Side-chain replacements in a minibinder against a putative zinc protease

The target was the putative ATP-dependent zinc protease domain-containing protein from Alteromonadales.

Target sequence: MLKLNPIFAGLTMMVLGGLAQASETSTVGALEMIQVEEAQLEFLTRIDTGAASTSIHAINLRLESGDEIIDQDGMSEAELQDKVKPEMESHIGQKLVFSTENEKGVETEVKAVISDVIGVRNSQGKEYRYKVKLDLRWQDDHKEVAVNLRDRSKMEYKLLIGRDWLEGDYLVDVERNKDLD

Starting binder sequence: MYVAYEFDDDGRVTQVYIYDDDDDESQIFMEETAESVSVDDDEVIVRYDGYVVVFDKDGNELSREEVV

Co-folded model of the target and the binder:
Amino acid sequence: MLKLNPIFAGLTMMVLGGLAQASETSTVGALEMIQVEEAQLEFLTRIDTGAASTSIHAINLRLESGDEIIDQDGMSEAELQDKVKPEMESHIGQKLVFSTENEKGVETEVKAVISDVIGVRNSQGKEYRYKVKLDLRWQDDHKEVAVNLRDRSKMEYKLLIGRDWLEGDYLVDVERNKDLD
Amino acid sequence: MYVAYEFDDDGRVTQVYIYDDDDDESQIFMEETAESVSVDDDEVIVRYDGYVVVFDKDGNELSREEVV
Repeated sequence: MLKLNPIFAGLTMMVLGGLAQASETSTVGALEMIQVEEAQLEFLTRIDTGAASTSIHAINLRLESGDEIIDQDGMSEAELQDKVKPEMESHIGQKLVFSTENEKGVETEVKAVISDVIGVRNSQGKEYRYKVKLDLRWQDDHKEVAVNLRDRSKMEYKLLIGRDWLEGDYLVDVERNKDLD
Repeated sequence: MYVAYEFDDDGRVTQVYIYDDDDDESQIFMEETAESVSVDDDEVIVRYDGYVVVFDKDGNELSREEVV
């Protein structure tokens, strides 16, 4: 009864809301299984509304062209700014190849288009990093975003989705799936 | 705790990452680019043009103070 008017219809639609009802914004939980299409691999993924940007575990980066990626270790800030940054920016639009793994240790190689170069500073100094476009799928929905590449070997979640993927398309229910970890 | 940050071509801070003792990553919410970021004990201090915002190690805003 169930309120076929607002409450029952709303209740029925609320019960079926997680079942992809038409015209409603989808709701994801605090953790979700996300397929990275370029990797053909699922990740138990932290959905983090506090994060502006999405990031993924990446190591062993190389250009598909075979051109070398400059090793930034030990370079001065001037060399980073004047040589490394422009060199990396010249690679935008090319494909980057990298290794990733999910939380279960399943490893794969990914090829993705370089979309940006960002400067990062931490306690160890300054460096530049690539961002690549990845298509992230949740159930039957998917959305492409520019993703930060980081060595997340020691981090609990190898893929973290931020607001860049969520905005405009998803609401987050922080109670959903919070205990999958 | 330690931090990393992204910067634009003018050297302004565009994104701040906070790493806890377990290397779990948090990001702070940034409404605009900042002049600088520093760490003092377990606090992250972000200096904008005309104001400073302080965050805890989890990325929660603790305080905000106008600086004239």

All structures, and all verdicts on whether a replacement strengthened, weakened or maintained binding, came from computation rather than measurement.

Round 1. The binder with F29Y was predicted to bind about as avidly as the starting design. Binder Phe29, in a loop, rested against target Arg163, and tyrosine did the same. The added hydroxyl found no evident partner, so the two rings appeared to do equivalent work. The starting design remained the incumbent, the best design so far.

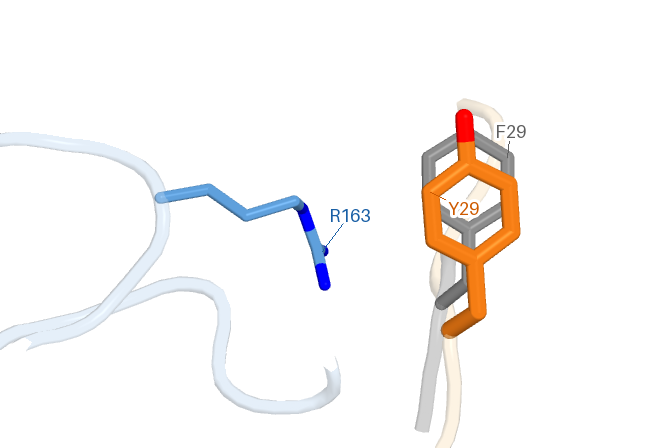
F29Y beside target Arg163, with the old side chain in gray, the new one in orange and the target in blue. In every panel, a dashed line is a polar contact in that particular model; the text counts only contacts that most of the models share.

Round 2. Q27A seemed to help predicted binding. In the binder's third strand, Gln27 had touched target Ala51 and hydrogen-bonded to the backbone of Ala52. Alanine gave up that bond but lay against both Gly50 and Ala51. Elsewhere, binder Gln15 reached target Ala51, binder Phe29 reached Gly50, and binder Glu25 gained a backbone hydrogen bond with Arg46, although binder Phe7 lost touch with Arg121. A smaller side chain probably let the binder settle closer to this target loop. The variant became the incumbent.

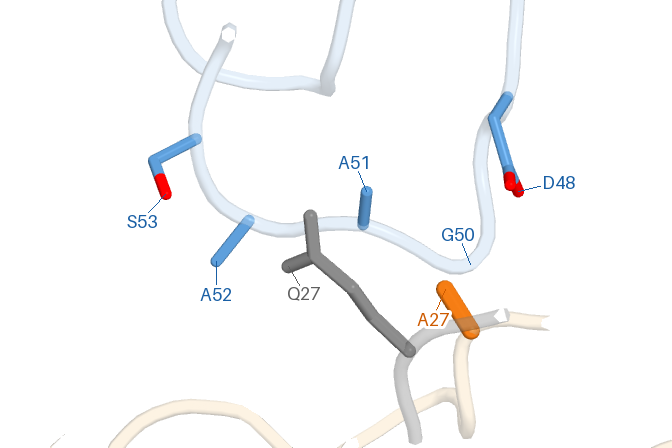
Q27A with target Asp48, Gly50, Ala51, Ala52 and Ser53.

Round 3. Under E6F, the computed affinity did not move appreciably. Glu6, in the binder's first strand, had contacted target Ile118 and hydrogen-bonded to Asn148. Phenylalanine lay against both and added Val120, but could not form the hydrogen bond. The extra nonpolar contact may simply have offset the lost polar one, and the incumbent stood.

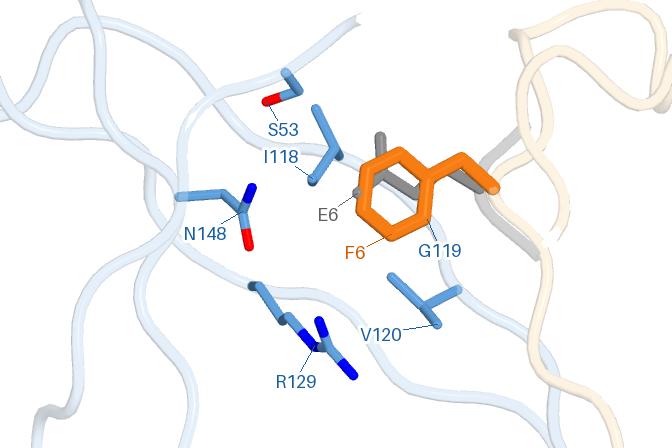
E6F among target residues including Ile118, Val120 and Asn148.

Round 4. The binder with E25Y was expected to bind far less avidly than the incumbent. Binder Glu25, in the third strand, had formed salt bridges with target Arg150 and Arg152, besides its backbone hydrogen bond with Arg46. With tyrosine, the binder could not be placed reliably on the target. Removing the negative charge that paired with the arginines was a likely cause, and Glu25 was retained.

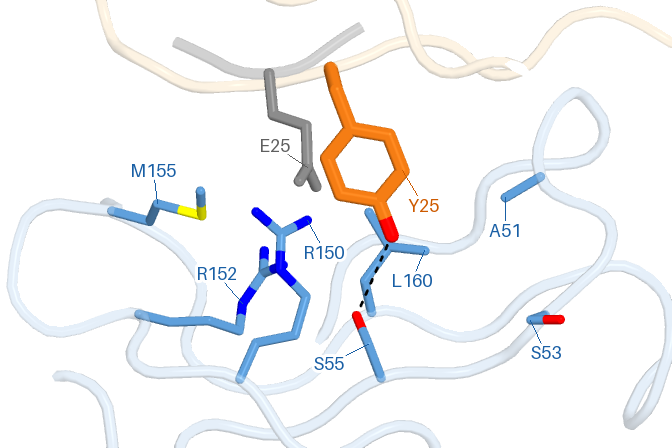
E25Y with target Arg150, Arg152, Met155 and Leu160 among the residues drawn.

Round 5. Y19D appeared to hurt modelled binding. From the second strand, binder Tyr19 had hydrogen-bonded to target Arg150 and leaned on Met155. Aspartate kept no lasting contact, and new contacts from binder Tyr2 to target Ser123 and binder Glu25 to Met155 did not compensate. Although its charge suited an arginine, aspartate was probably too short, and it offered no ring to the methionine. The replacement was dropped.

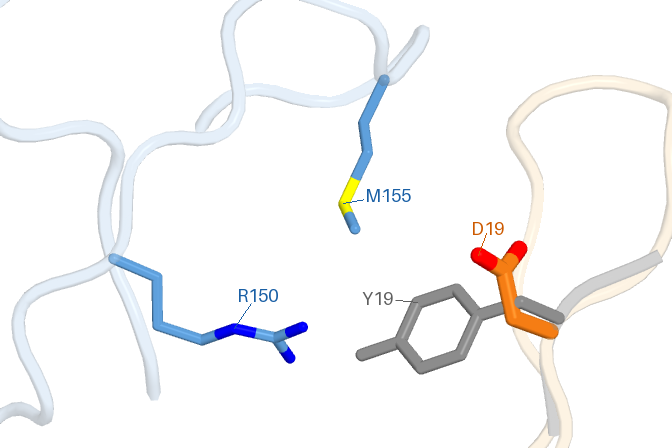
Y19D with target Arg150 and Met155.

Round 6. Under E6L+F7R, predicted affinity fell steeply. Binder Phe7 had joined the first strand to target Gly119 through a hydrogen bond between backbones, while also contacting Val120, Lys126 and Tyr128; binder Glu6 had engaged Ile118 and Asn148. The variant yielded no trustworthy bound arrangement. Arginine may have been repelled by target Arg121 and Lys126, and leucine could not replace the glutamate's hydrogen bond, but the effects could not be separated. Neither replacement was kept.

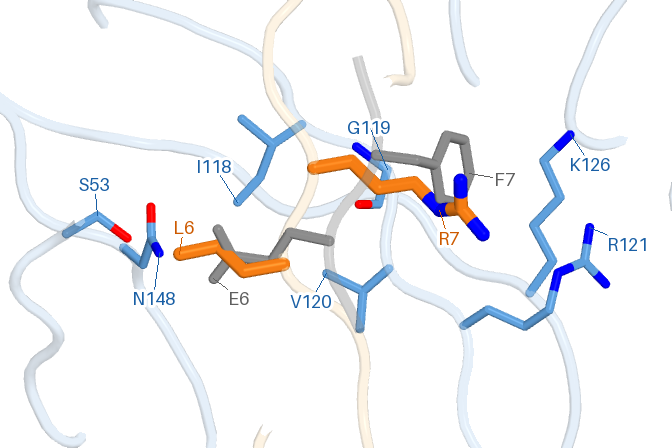
E6L+F7R laid onto the earlier design's pose, with target Ile118, Gly119, Val120, Arg121, Lys126 and Asn148.

Round 7. The binder with A27E+V37A was predicted to hold the target much more weakly than the incumbent did. Binder Ala27 had fitted against target Gly50 and Ala51, whereas binder Val37, in the fourth strand, had no persistent target contact. The variant's position on the target was uncertain. Glutamate might have crowded the loop or been repelled by nearby target Asp48, while trimming Val37 might have weakened the binder's own fold. Both replacements were discarded.

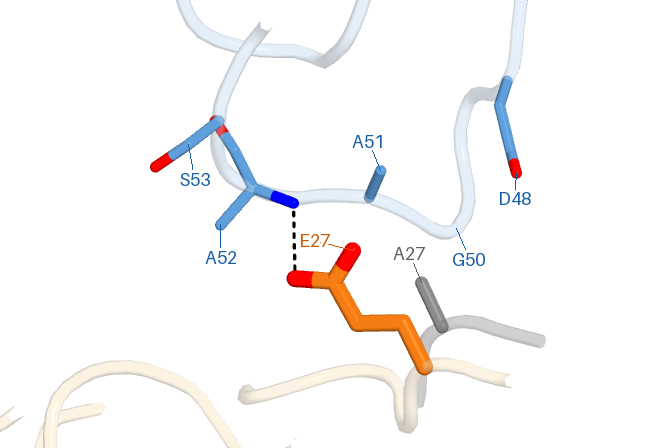
A27E beside target Asp48 and Gly50 through Ser53.

Round 8. In the prediction, A4E seemed to strengthen binding. Ala4, in the binder's first strand, had touched only target Asn122. Glutamate kept that contact, added a hydrogen bond to it, reached Val120 and formed salt bridges with Arg129 and Arg150. Binder Asp23 also came against target Lys154. The longer, acidic side chain apparently made use of positive charges that alanine could not engage. This design, carrying A4E+Q27A, became the incumbent.

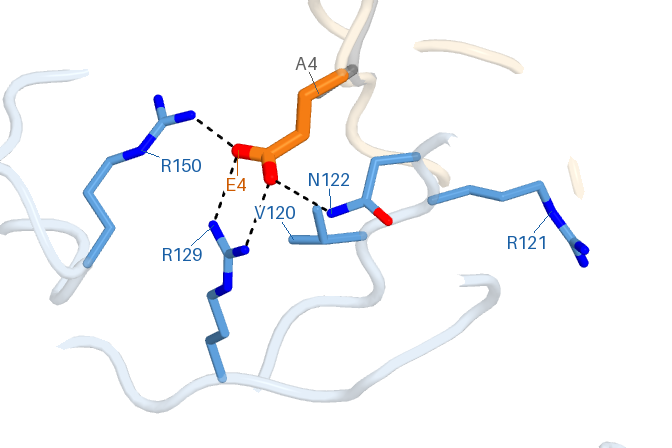
A4E with target Val120, Arg121, Asn122, Arg129 and Arg150.

Round 9. Under F7I, modelled affinity stayed about level. Binder Ile7 preserved the backbone hydrogen bond with target Gly119 and the packing against Gly119 and Lys126, but lacked the phenylalanine's contacts with Val120, Arg121 and Tyr128. This suggested that the ring was dispensable when a nonpolar residue suited to strands maintained the backbone pairing. The incumbent kept Phe7.

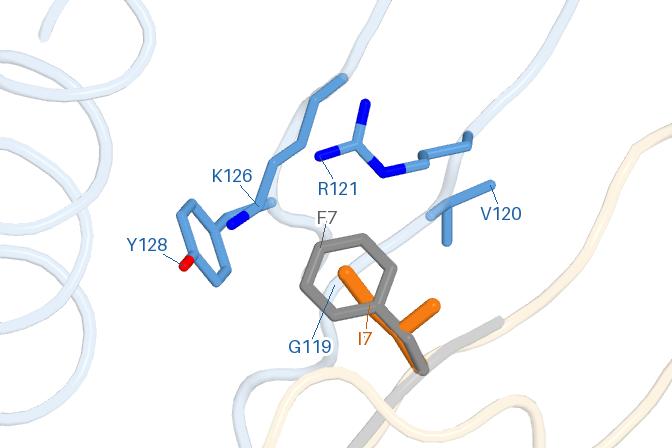
F7I with target Gly119, Val120, Arg121, Lys126 and Tyr128.

Round 10. The binder with Y5W was expected to bind about as avidly as the incumbent. At this first-strand position, both residues lay against target Arg121 and paired with its backbone. Tryptophan also reached Asn122, whose hydrogen-bond partner on the binder switched from Glu4 to Tyr2. The contacts seemed to have been rearranged without net benefit, and Tyr5 stayed.

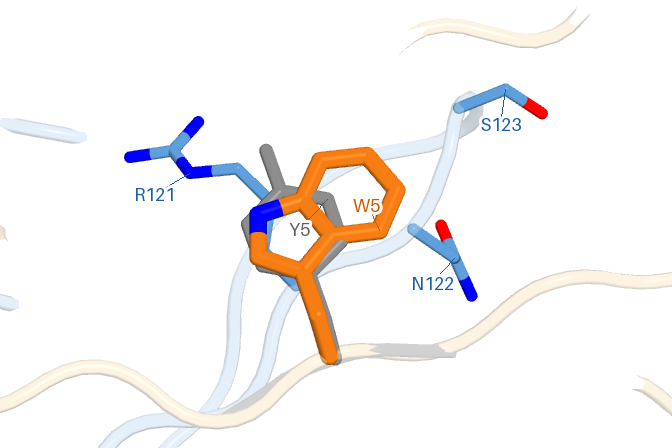
Y5W alongside target Arg121, Asn122 and Ser123.

Round 11. F29Y+V53I seemed not to matter for computed binding. The ring at binder position 29 again met target Arg163 with or without a hydroxyl. Position 53, in the binder's sixth strand, made no sustained target contact as either valine or isoleucine. Both replacements were chemically conservative, and neither was carried forward.

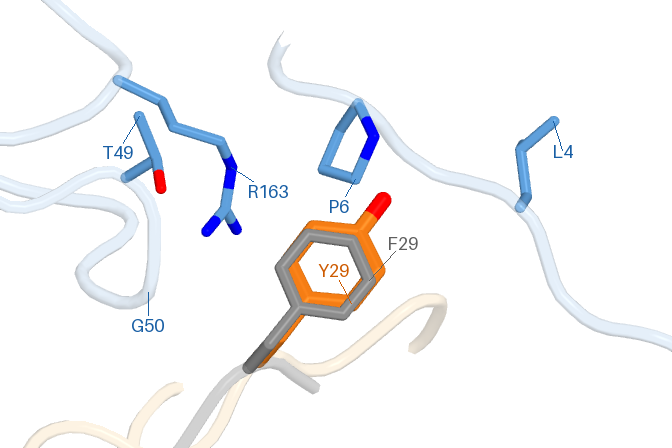
F29Y with target Leu4, Pro6, Thr49, Gly50 and Arg163.

Round 12. Under E25D+V53L, predicted affinity moved downward. Binder Asp25 retained the backbone hydrogen bond with target Arg46 and the salt bridge with Arg152, but lost the bridge with Arg150. Aspartate is one methylene shorter than glutamate, so inadequate reach was a plausible explanation. Binder Leu53, like valine, did not engage the target, though an effect through the fold could not be excluded. The incumbent was unchanged.

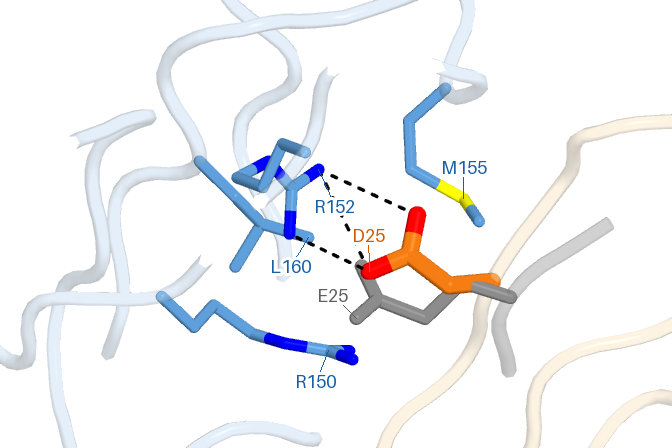
E25D with target Arg150, Arg152, Met155 and Leu160.

Round 13. The binder with I28Y was predicted to bind less avidly than the incumbent. Binder Ile28, in a loop, only grazed target Gly50, and tyrosine did no more. The contacts did not explain the decline, and isoleucine was kept.

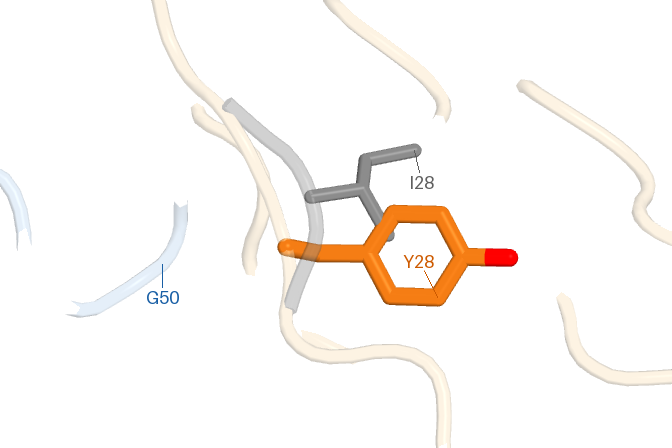
I28Y near target Gly50.

Round 14. E25Y, now tried in the design carrying Glu4, seemed to hurt predicted binding severely. This time the contacts could be examined: binder Tyr25 kept the backbone hydrogen bond with target Arg46 and rested on Leu160, but the salt bridges with Arg150 and Arg152 were gone. Together with rounds 4 and 12, this suggested that the site rewarded a negative charge with sufficient reach, for which aromatic packing was a poor substitute. The replacement was again rejected.

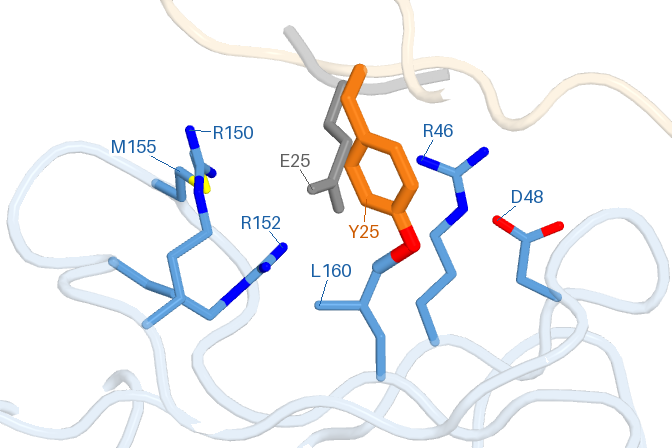
E25Y with target Arg46, Asp48, Arg150, Arg152, Met155 and Leu160.

Round 15. Under V3I+F55Y, computed affinity moved upward. Binder position 3, in the first strand, only brushed target Arg121, Asn122 and Ser123, whether valine or isoleucine. Binder position 55, in the sixth strand, had no stable target contact before or after. The contacts left the gain unexplained, and neither replacement could be credited alone. Both passed into the new incumbent.

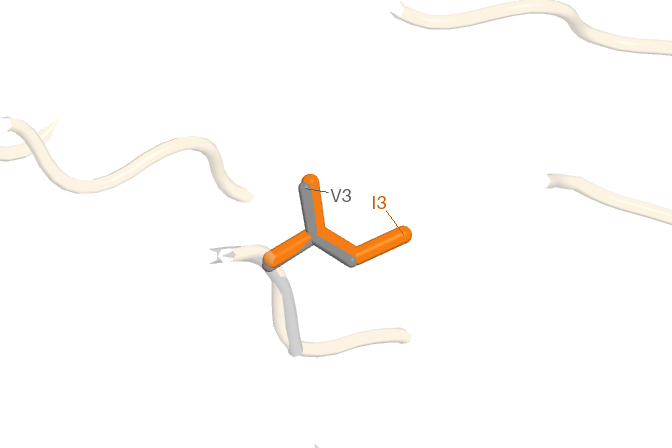
V3I, with no target residue close enough to be drawn.

Round 16. The binder with F7P was expected to bind far less avidly than the incumbent. Of the phenylalanine's contacts, binder Pro7 kept only that with target Arg121, and the backbone hydrogen bond with Gly119 disappeared. The losses spread along the strand: binder Glu6 let go of target Ile118 and Asn148, and binder Glu4 lost its hydrogen bond to Asn122. Proline lacks an amide hydrogen and restricts the backbone, so it probably disrupted the pairing that isoleucine had preserved. Phe7 stayed.

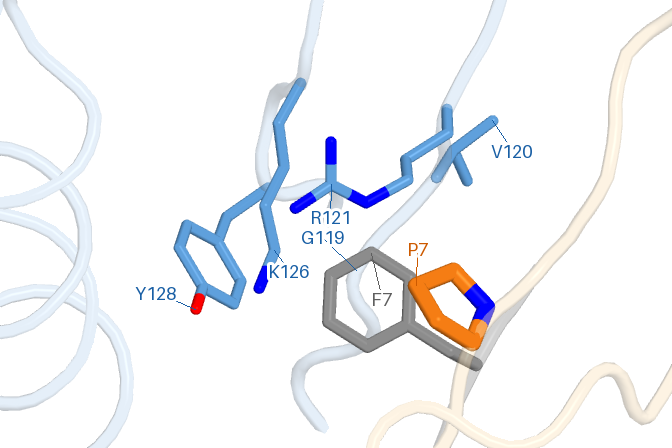
F7P with target Gly119, Val120, Arg121, Lys126 and Tyr128.

Round 17. F29Y, applied to the updated incumbent, appeared to make little difference to modelled binding. Either ring in this binder loop lay against target Gly50 and Arg163. As in rounds 1 and 11, the hydroxyl seemed to be accommodated without contributing, and Phe29 remained.

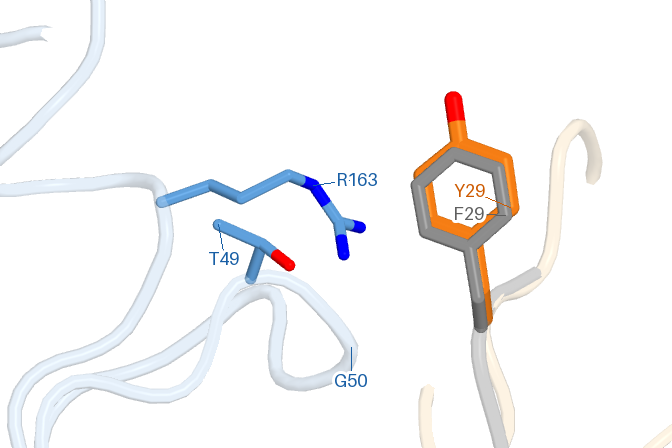
F29Y with target Thr49, Gly50 and Arg163.

Round 18. Under E35V, predicted affinity held roughly steady. Neither glutamate nor valine at this position in the binder's fourth strand made consistent contact with the target. Unlike binder Glu25, this acid had no target partner to lose, which probably explained why its charge was expendable. The incumbent stood.

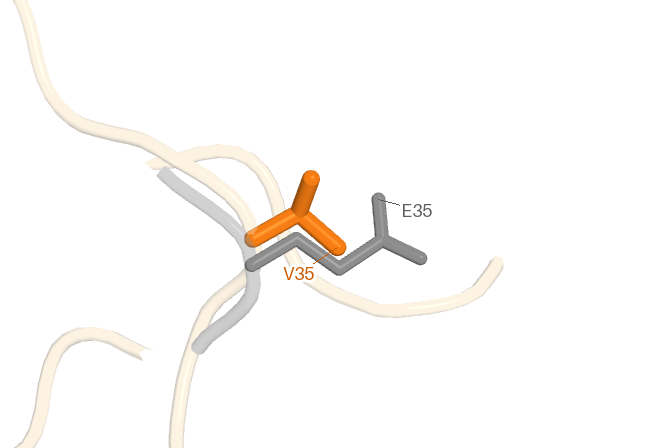
E35V, with no target residue near enough to appear.

The best design overall was the incumbent from round 15, carrying V3I+A4E+Q27A+F55Y. It was predicted to bind far better than the starting design, and its interface was modelled with confidence.

Final binder sequence: MYIEYEFDDDGRVTQVYIYDDDDDESAIFMEETAESVSVDDDEVIVRYDGYVVVYDKDGNELSREEVV

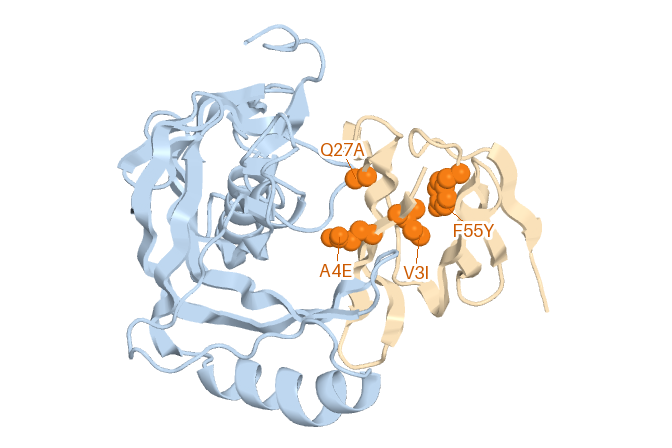
The whole final complex, with the target in pale blue, the binder in pale orange and the side chains that differ from the start as orange spheres.

Against this target, the predictions favored a binder whose first strand paired, through positions 5 and 7, with the backbone of target Arg121 and Gly119. Tyrosine or tryptophan served at position 5, and phenylalanine or isoleucine at position 7, while position 6 accepted glutamate or phenylalanine. They also favored long acidic side chains facing the target's arginines: binder Glu4 toward Arg129 and Arg150, and binder Glu25 toward Arg150 and Arg152. Binder Tyr19 supplied a hydrogen bond to target Arg150 and packing for Met155. A small alanine at binder position 27 suited the target loop at Gly50 and Ala51, and either phenylalanine or tyrosine at position 29 suited Arg163. Binder Ile3 and Tyr55 were favored as a pair, for no evident interfacial reason.

The predictions argued most clearly against proline at binder position 7 and tyrosine at 25, and also against aspartate at 19 and tyrosine at 28. Arginine at 7, aspartate at 25 and glutamate at 27 looked unfavorable too, with less certainty, because each was tried only alongside another replacement.